The binder covered a surface of a PadR N-terminal domain-containing transcription regulator from Bacillota, where helices lie beside strands and their neighbouring loops. This surface mixes aromatic side chains with charged ones. The binder was a helical minibinder of 82 residues. All structures described here were modelled, and every effect on binding is a computed estimate that has not been tested by experiment.

Target sequence: MPSLPTLLVLRALESGPMHGYKIARWIEQKSTDTLIMKEGTLYPLLHQLERKGYLKSDWQAVESERKVKVYTLTEKGSGHLENERQEWSLRTEVVQRVLFGKEATSYGVV

Starting binder sequence: SSRIAALAARLGWLVEKVVIRPGEVPPEFLEEQLLRVNEELNEEDPNDPAVRRLREILDIVFRIFYFGGTPEDFAELRRLLQ

Predicted starting complex, target first:
């Protein structure tokens, strides 16, 4: 069962490598402040996704004394993201039909 | 409680090694300890004022560890440690 936080982290990294603060900021901005990823939730999730092979990380120097951990989407993670998109699209279509009694819209045909 | 006091001591050590005297401990070990303290703190009562204070400190230490922190992070940490 896909989790929304996992989907959003992978989607943020599809745009390029990011450190954790930037990932959290991206999710906050895209959700218009309705989803806030606190540090105690974000970093265990990033660690878990790295262990699953969906992300990789490197420590990068930003100043002579400071390093930041930068995360990159792997090929395995990218494939997982694509599967999650397809499953979410199907779920959304079903939910709309059940809640509103409408057929799924195929506007992309135009 | 003695569990909260033990977590506070471990977090104090992490503040020392991440913020005050960085570079003395391998980052992989520090990351492991941060994640363990976070997991154990999550088992405590989130409404306990002592637990809330430790959570605030830990969140700042996470930010400093993973991306260096901001001047505001250091100022807030100093306030919380007083």
């Amino acid at each position: 069962m896909p989790s929304l936080p996992t989907l959003l982290v992978l989607r943020a990294l599809e745009s390029g490598p990011m450190h954790g603060y930037k990932i959290a900021r991206w999710i906050e901005q895209k959700s218009t402040d309705t989803l806030i990823m606190k540090e105690g939730t974000l970093y265990p999730l990033l660690h878990q996704l790295e262990r699953k092979g969906y992300l990789k990380s490197d420590w990068q120097a930003v100043e002579s004394e400071r390093k930041v951990k930068v995360y990159t989407l792997t090929e395995k993670g990218s494939g997982h993201l694509e599967n999650e998109r397809q499953e979410w699209s199907l779920r959304t279509e079903v939910v709309q039909r059940v809640l509103f009694g409408k057929e799924a819209t195929s506007y992309g045909v135009v | 409680s003695s569990r909260i006091a033990a977590l506070a001591a471990r977090l104090g050590w992490l503040v020392e090694k991440v913020v005050i005297r960085p570079g003395e401990v391998p980052p992989e070990f520090l990351e492991e300890q941060l994640l363990r303290v976070n997991e154990e703190l999550n088992e405590e009562d989130p409404n306990d004022p002592a637990v809330r204070r430790l959570r605030e400190i830990l969140d700042i230490v996470f930010r400093i560890f993973y991306f260096g922190g901001t001047p505001e992070d250091f100022a807030e940490l100093r306030r919380l440690l007083q």

In the starting model, the binder's second and third helices formed the interface. From the second, Glu31 made a salt bridge with target Lys69, Leu35 rested against target Pro44 and His47, and Asn38 hydrogen-bonded to the backbone of target Gly40. From the third, Asp59, Phe62 and Arg63 gathered around target Glu39, while Phe65, Tyr66 and Phe67 reached the target's strands and nearby aromatic residues. Each trial altered the best design so far, called the reference. All replacements were in the binder.

## Trial 1: Positions 35 and 67

Leu35Tyr and Phe67Tyr together made predicted binding much weaker. In the second helix, Tyr35 kept the leucine's contacts with target Pro44 and His47 and also reached target Tyr43. In the third, Tyr67 still lay against target Tyr21 and Val68 but lost target His19. A bulky phenol may have fitted poorly in the leucine's place, although this pair could not show which replacement was responsible.

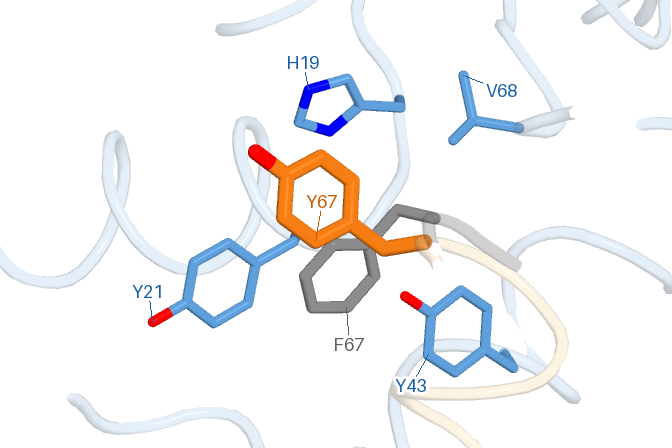
Phe67Tyr is shown with target His19, Tyr21, Tyr43 and Val68, with the old side chain in gray, the new one in orange and the target's residues in blue. Throughout, dashed lines are the polar contacts of just the one model drawn; the text goes by what most predictions agree on, which may be fewer bonds.

## Trial 2: Tryptophan at position 55

With Arg55Trp, computed binding went down sharply. Arg55, in the third helix, had only grazed target Gly40, and the tryptophan found no lasting partner on the target. So small a change in contacts did not explain so large an effect. A large, rigid ring may be hard to accommodate at this edge of the interface.

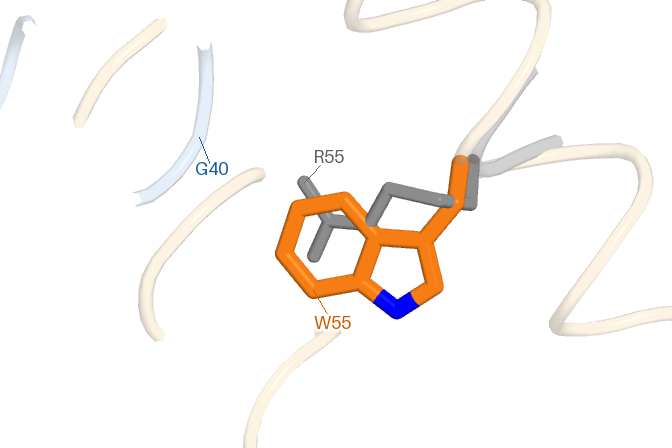
Arg55Trp is shown near target Gly40.

## Trial 3: Tyrosine at position 55

Arg55Tyr also lowered predicted affinity, though less severely. Like tryptophan, tyrosine gave up the marginal contact with target Gly40 and made no steady one in its place. The contacts again offered little explanation, but the two results were consistent with a penalty that grew with the size of the ring.

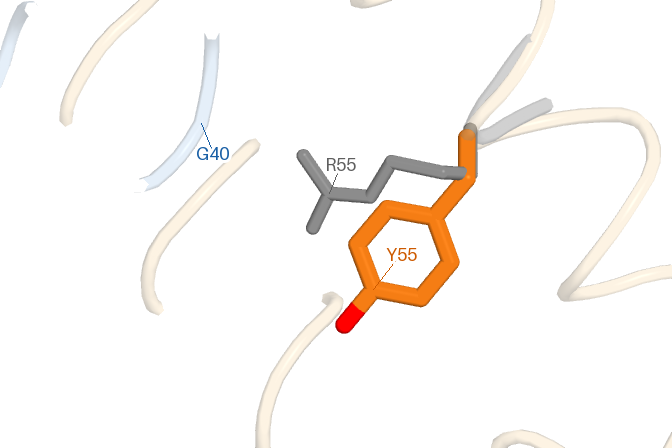
Arg55Tyr is shown near target Gly40.

## Trial 4: Position 27

Pro27Ile made the modelled interaction stronger. The proline, in the second helix, had scarcely reached target Trp59, whereas isoleucine packed against it, and binder Tyr66 gained a contact with the same tryptophan. A branched hydrocarbon side chain suits the broad face of an indole ring, and the gain probably came from covering this strand residue more fully. The design carrying Ile27 became the reference.

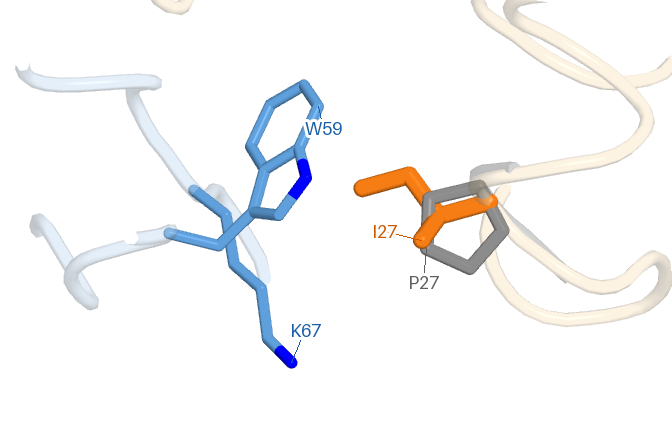
Pro27Ile is shown with target Trp59 and Lys67.

## Trial 5: Positions 31 and 63

The combination of Glu31Lys and Arg63Asp was predicted to be strongly deleterious. In the reference, Glu31 paired with target Lys69 and Arg63 with target Glu39, but the variant could not be placed on the target with confidence. Both replacements reversed a charge, so in the original arrangement each salt bridge would have become a pair of like charges. Repulsion was a plausible cause, though its division between the two sites remained unknown.

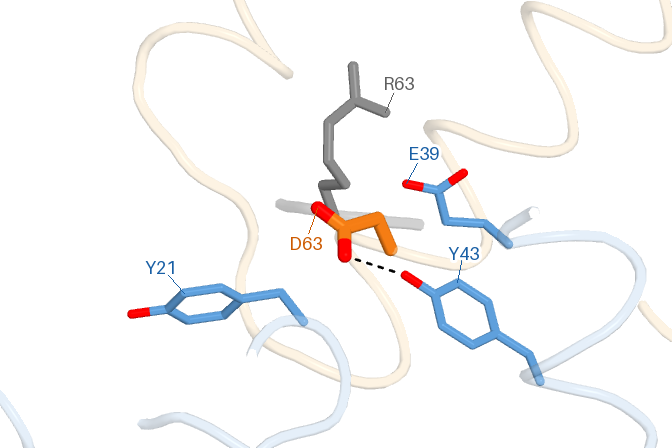
Arg63Asp is shown with target Tyr21, Glu39 and Tyr43.

## Trial 6: Positions 65 and 67

Phe65Leu with Phe67Tyr left predicted affinity essentially unchanged. Leu65 lay against target Trp59 as the phenylalanine had, suggesting that this contact did not require an aromatic ring. Tyr67 retained target His19, Tyr21 and Val68. Its tolerance here pointed to Leu35Tyr as the likelier source of the loss in the first trial, although the backgrounds differed. Neither replacement was kept.

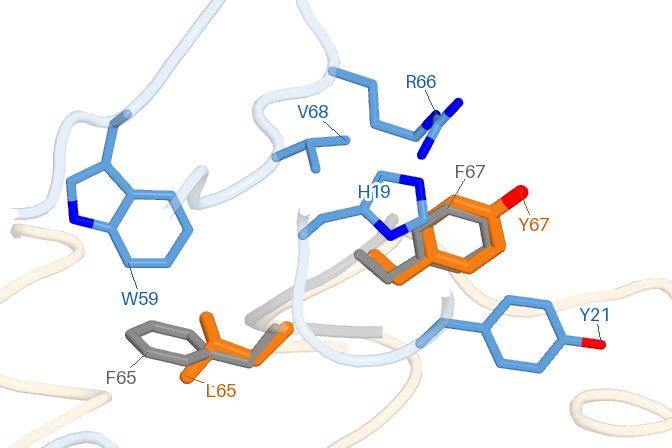
Phe67Tyr and Phe65Leu are shown with target His19, Tyr21, Trp59, Arg66 and Val68.

## Trial 7: Positions 31 and 69

Predicted binding was far weaker after Glu31Asp and Gly69Tyr, and no reliable model of the complex emerged. Aspartate keeps the charge of glutamate but is one carbon shorter, so it may have fallen short of target Lys69. Binder Gly69, in a loop that brushed target Arg66, may also have allowed a backbone shape unfavourable to tyrosine. Either could have accounted for the result.

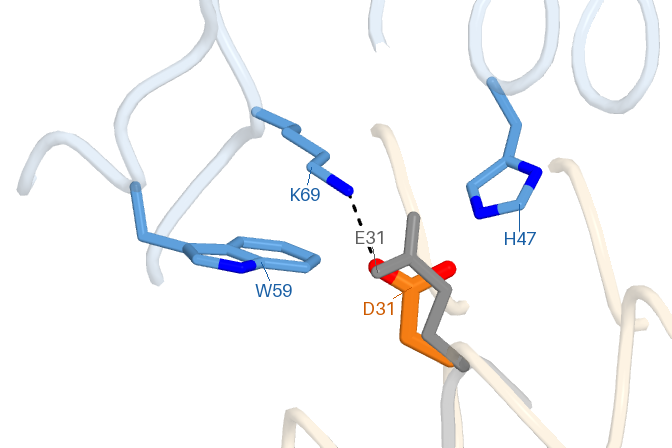
Glu31Asp is shown with target His47, Trp59 and Lys69.

## Trial 8: Phenylalanine at position 66

Tyr66Phe lowered predicted affinity. Phenylalanine, in the third helix, preserved the packing against target Tyr43, Trp59 and Lys69, as well as the hydrogen bond between the binder's backbone and that of Lys69. The contacts therefore did not explain the loss. Because the two side chains differ only by a hydroxyl, that group appeared to contribute, perhaps by suiting partly polar surroundings.

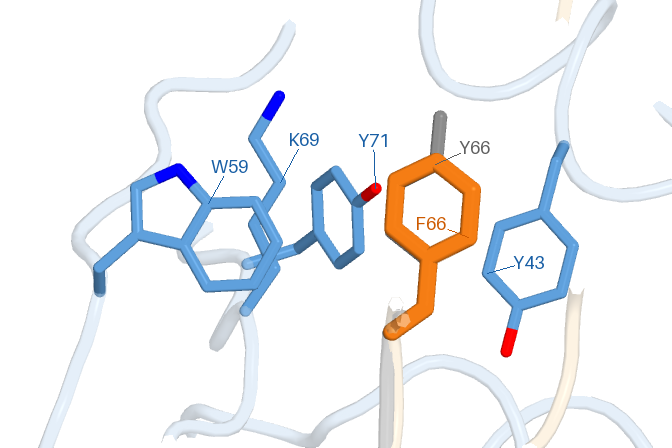
Tyr66Phe is shown with target Tyr43, Trp59, Lys69 and Tyr71.

## Trial 9: Positions 31 and 74

When Glu31Asp was combined with Phe74Leu, computed binding fell steeply and the binder's position on the target became uncertain. The replacements affected the salt bridge to target Lys69 and the packing of Phe74, in the fourth helix, against target Arg66. This was the second large loss involving Asp31, which strengthened the suspicion that the length of the glutamate mattered, without isolating it.

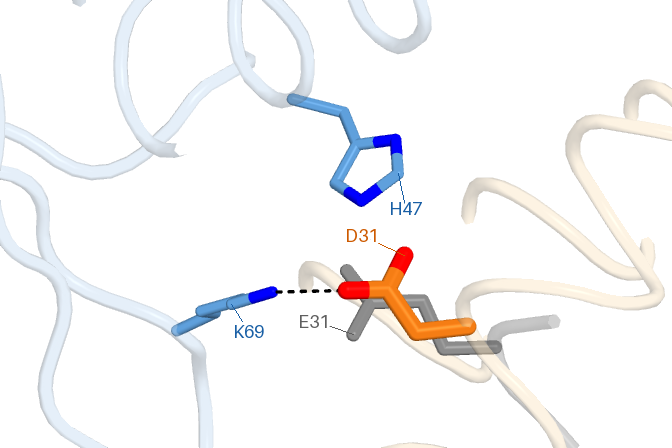
Glu31Asp is shown with target His47 and Lys69.

## Trial 10: Positions 35 and 62

Leu35Phe and Phe62Glu greatly weakened the modelled interaction, leaving no dependable bound arrangement. Leu35 had fitted against target Pro44 and His47, and Phe62, in the third helix, had covered target Glu39, Gly40 and Tyr43. Glutamate at position 62 would remove that cover and bring a negative charge close to Glu39, while a ring at position 35 might crowd the target's helix. The two effects could not be separated.

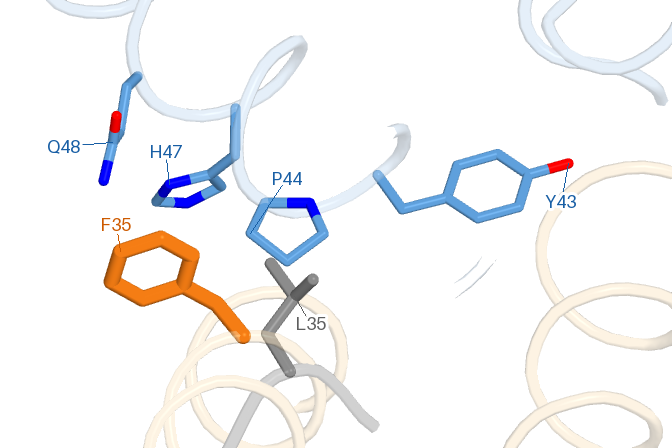
Leu35Phe is shown with target Tyr43, Pro44, His47 and Gln48.

## Trial 11: Position 74

Phe74Gln was predicted to be neutral. The phenylalanine had lain against target Arg66, and glutamine made no persistent contact with the target, so this interaction appeared dispensable. By inference, Glu31Asp was the more probable cause of the loss in the ninth trial, although leucine itself was never tested alone at position 74. The reference retained Phe74.

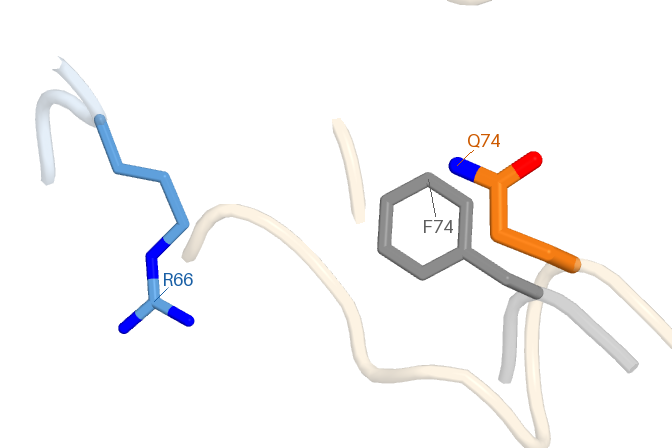
Phe74Gln is shown near target Arg66.

## Trial 12: Position 62

On its own, Phe62Asn made predicted affinity much lower. Asparagine still touched target Tyr43 but no longer covered target Glu39 or Gly40. Glycine has no side chain and leaves the helix backbone exposed, which a broad nonpolar ring can cover far better than a small amide. The same reasoning fitted the earlier variant containing Glu62.

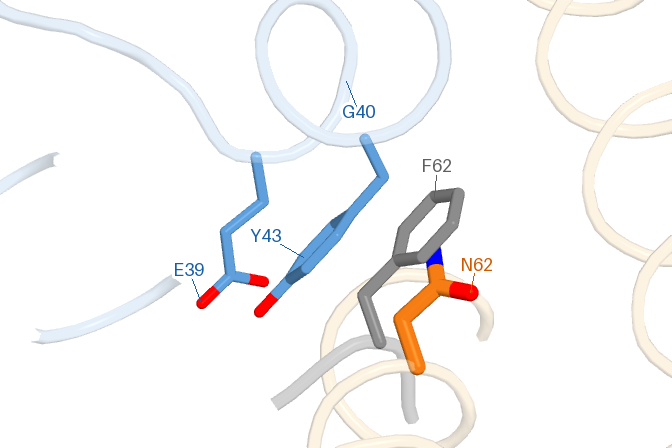
Phe62Asn is shown with target Glu39, Gly40 and Tyr43.

## Trial 13: Positions 55 and 67

With Arg55His and Phe67Ala, computed binding went up. His55 made no steady contact with the target, and Ala67 only brushed target His19, Tyr21, Tyr43 and Val68, where phenylalanine had packed against all but Tyr43. The gain thus came with less packing at position 67, and these contacts did not account for it. Removing the ring may have let the third helix settle more comfortably. Both replacements entered the reference.

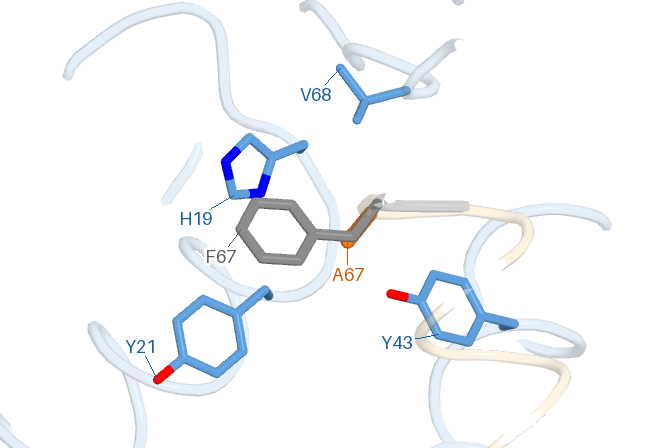
Phe67Ala is shown with target His19, Tyr21, Tyr43 and Val68.

## Trial 14: Position 2

Ser2Asn made no appreciable difference to predicted binding. Neither serine nor asparagine, at the start of the first helix, had a stable contact with the target. An exchange of small polar residues away from the interface would be expected to matter little, and it was not retained.

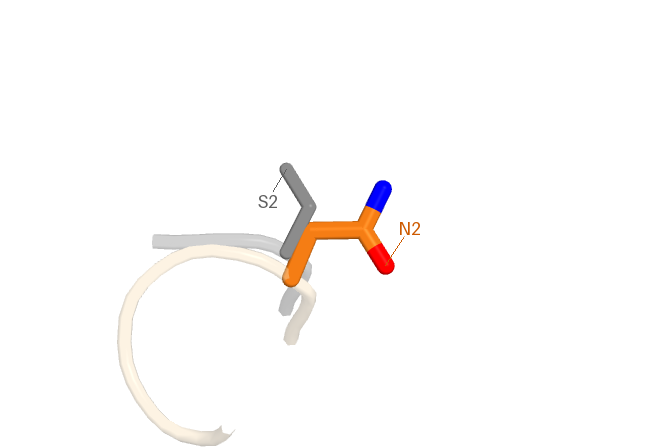
Ser2Asn is shown, with no target residue close enough to be drawn.

## Trial 15: Arginine at position 55

The reversion His55Arg left computed binding about level. Arginine again grazed target Gly40, while binder Asp59 lost a hydrogen bond to that glycine's backbone and binder Phe62 lost its packing against it, at no evident cost. Since this variant retained Ala67, it indicated that Phe67Ala had supplied most of the gain in the thirteenth trial. His55 remained in the reference.

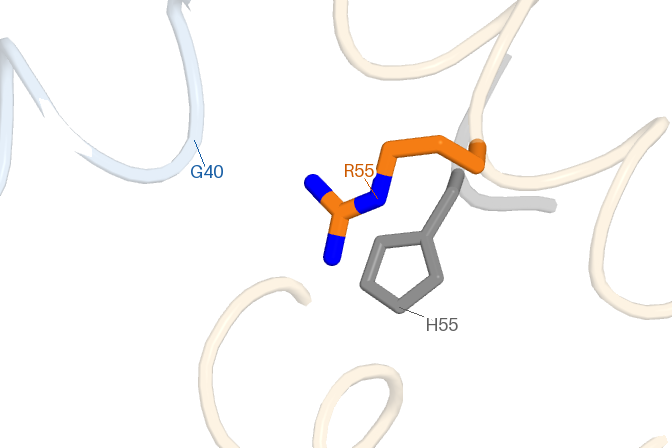
His55Arg is shown near target Gly40.

## Trial 16: Positions 2 and 9

Ser2Asn together with Ala9Lys was neutral in the predictions. Both positions lay in the first helix, and neither engaged the target steadily before or after replacement. The added positive charge apparently had no partner across the interface, and the reference was unchanged.

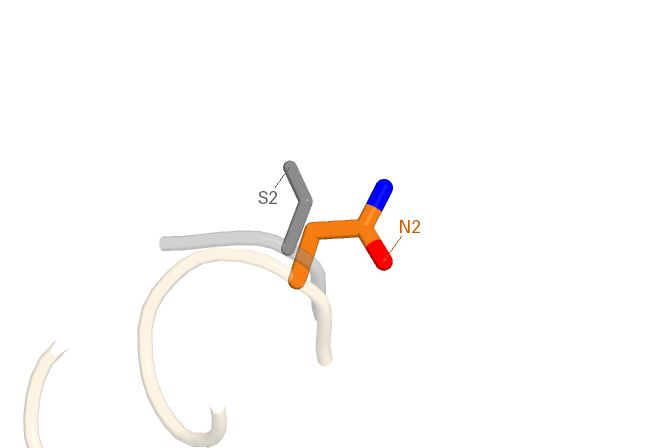
Ser2Asn is shown, with no target residue near enough to appear.

## Trial 17: Positions 19 and 27

Val19Phe and Ile27Pro made the modelled interaction weaker. Position 19, in the first helix, had no steady target contact with either side chain. Pro27 still packed against target Trp59, but binder Tyr66 lost its contact with that ring, and binder Asp59 lost both its packing on target Glu39 and its hydrogen bond to target Gly40. This agreed with the earlier benefit of Ile27, although an effect of Phe19 on the binder's fold could not be excluded.

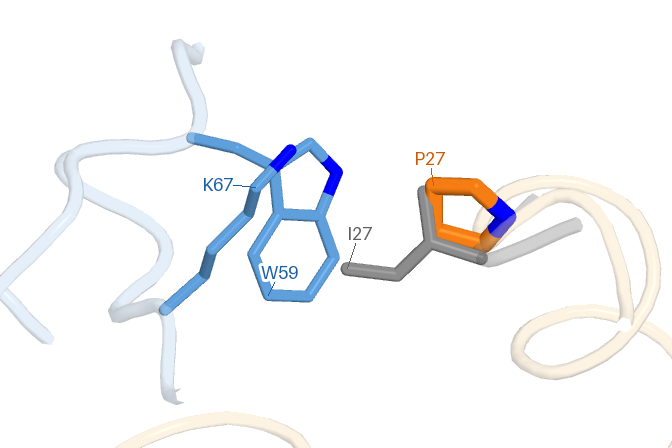
Ile27Pro is shown with target Trp59 and Lys67.

## Trial 18: Lysine at position 66

Tyr66Lys was strongly deleterious to predicted binding, and the complex could no longer be modelled with confidence. Tyrosine had spanned target Tyr43, Trp59 and Lys69. A flexible lysine would lack its flat packing surface and would put a positive charge beside Lys69. With the smaller loss for phenylalanine, this suggested that both the ring and its hydroxyl contributed.

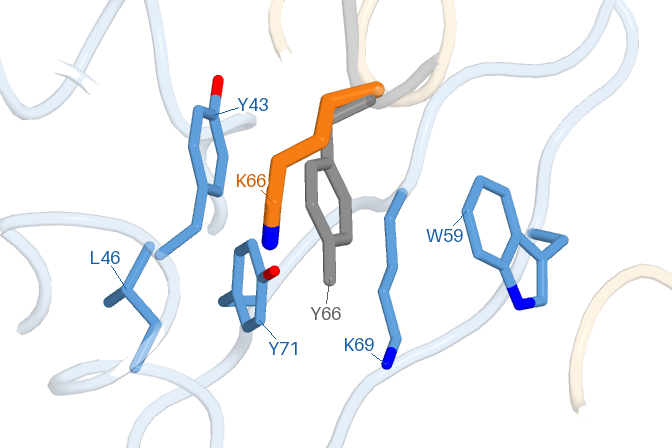
Tyr66Lys, laid onto the earlier design's pose, is shown with target Tyr43, Leu46, Trp59, Lys69 and Tyr71.

The best design overall was that of the thirteenth trial, which carried Pro27Ile, Arg55His and Phe67Ala. Its predicted affinity was higher than that of the starting binder, and its interface was modelled with confidence.

Final binder sequence: SSRIAALAARLGWLVEKVVIRPGEVPIEFLEEQLLRVNEELNEEDPNDPAVRRLHEILDIVFRIFYAGGTPEDFAELRRLLQ

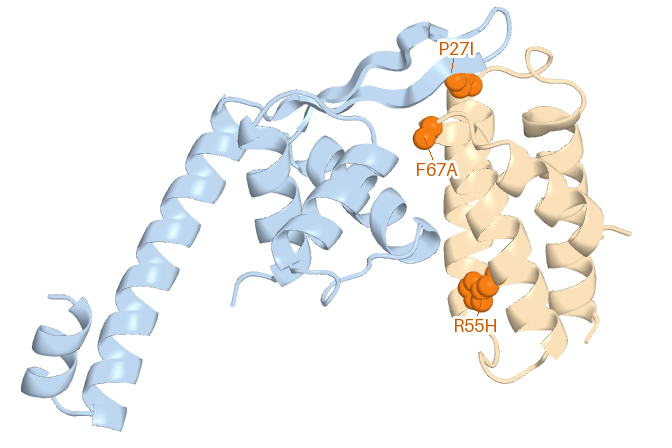
The whole final complex is shown with the target in pale blue, the binder in pale orange and the side chains that differ from the start as orange spheres.

Against this target, the predictions favoured a binder with two aromatic anchors: Phe62 over target Glu39, Gly40 and Tyr43, and Tyr66 among target Tyr43, Trp59 and Lys69. They also favoured nonpolar cover for target Trp59, from isoleucine at binder position 27 and phenylalanine or leucine at 65, and a small side chain such as alanine at 67. On the less direct evidence of paired replacements, they supported leucine at 35 against target Pro44 and His47, a full-length glutamate at 31 for target Lys69, and arginine at 63 for target Glu39. Binder Asn38 and Asp59 hydrogen-bonded to the backbone of target Gly40 but were never varied, while binder positions 2, 9 and 74 tolerated polar residues. The predictions argued against small polar or acidic side chains at 62, any loss of the tyrosine at 66, tryptophan or tyrosine at 55 and, less certainly, aromatic rings at 35 and shortened or reversed salt-bridge partners.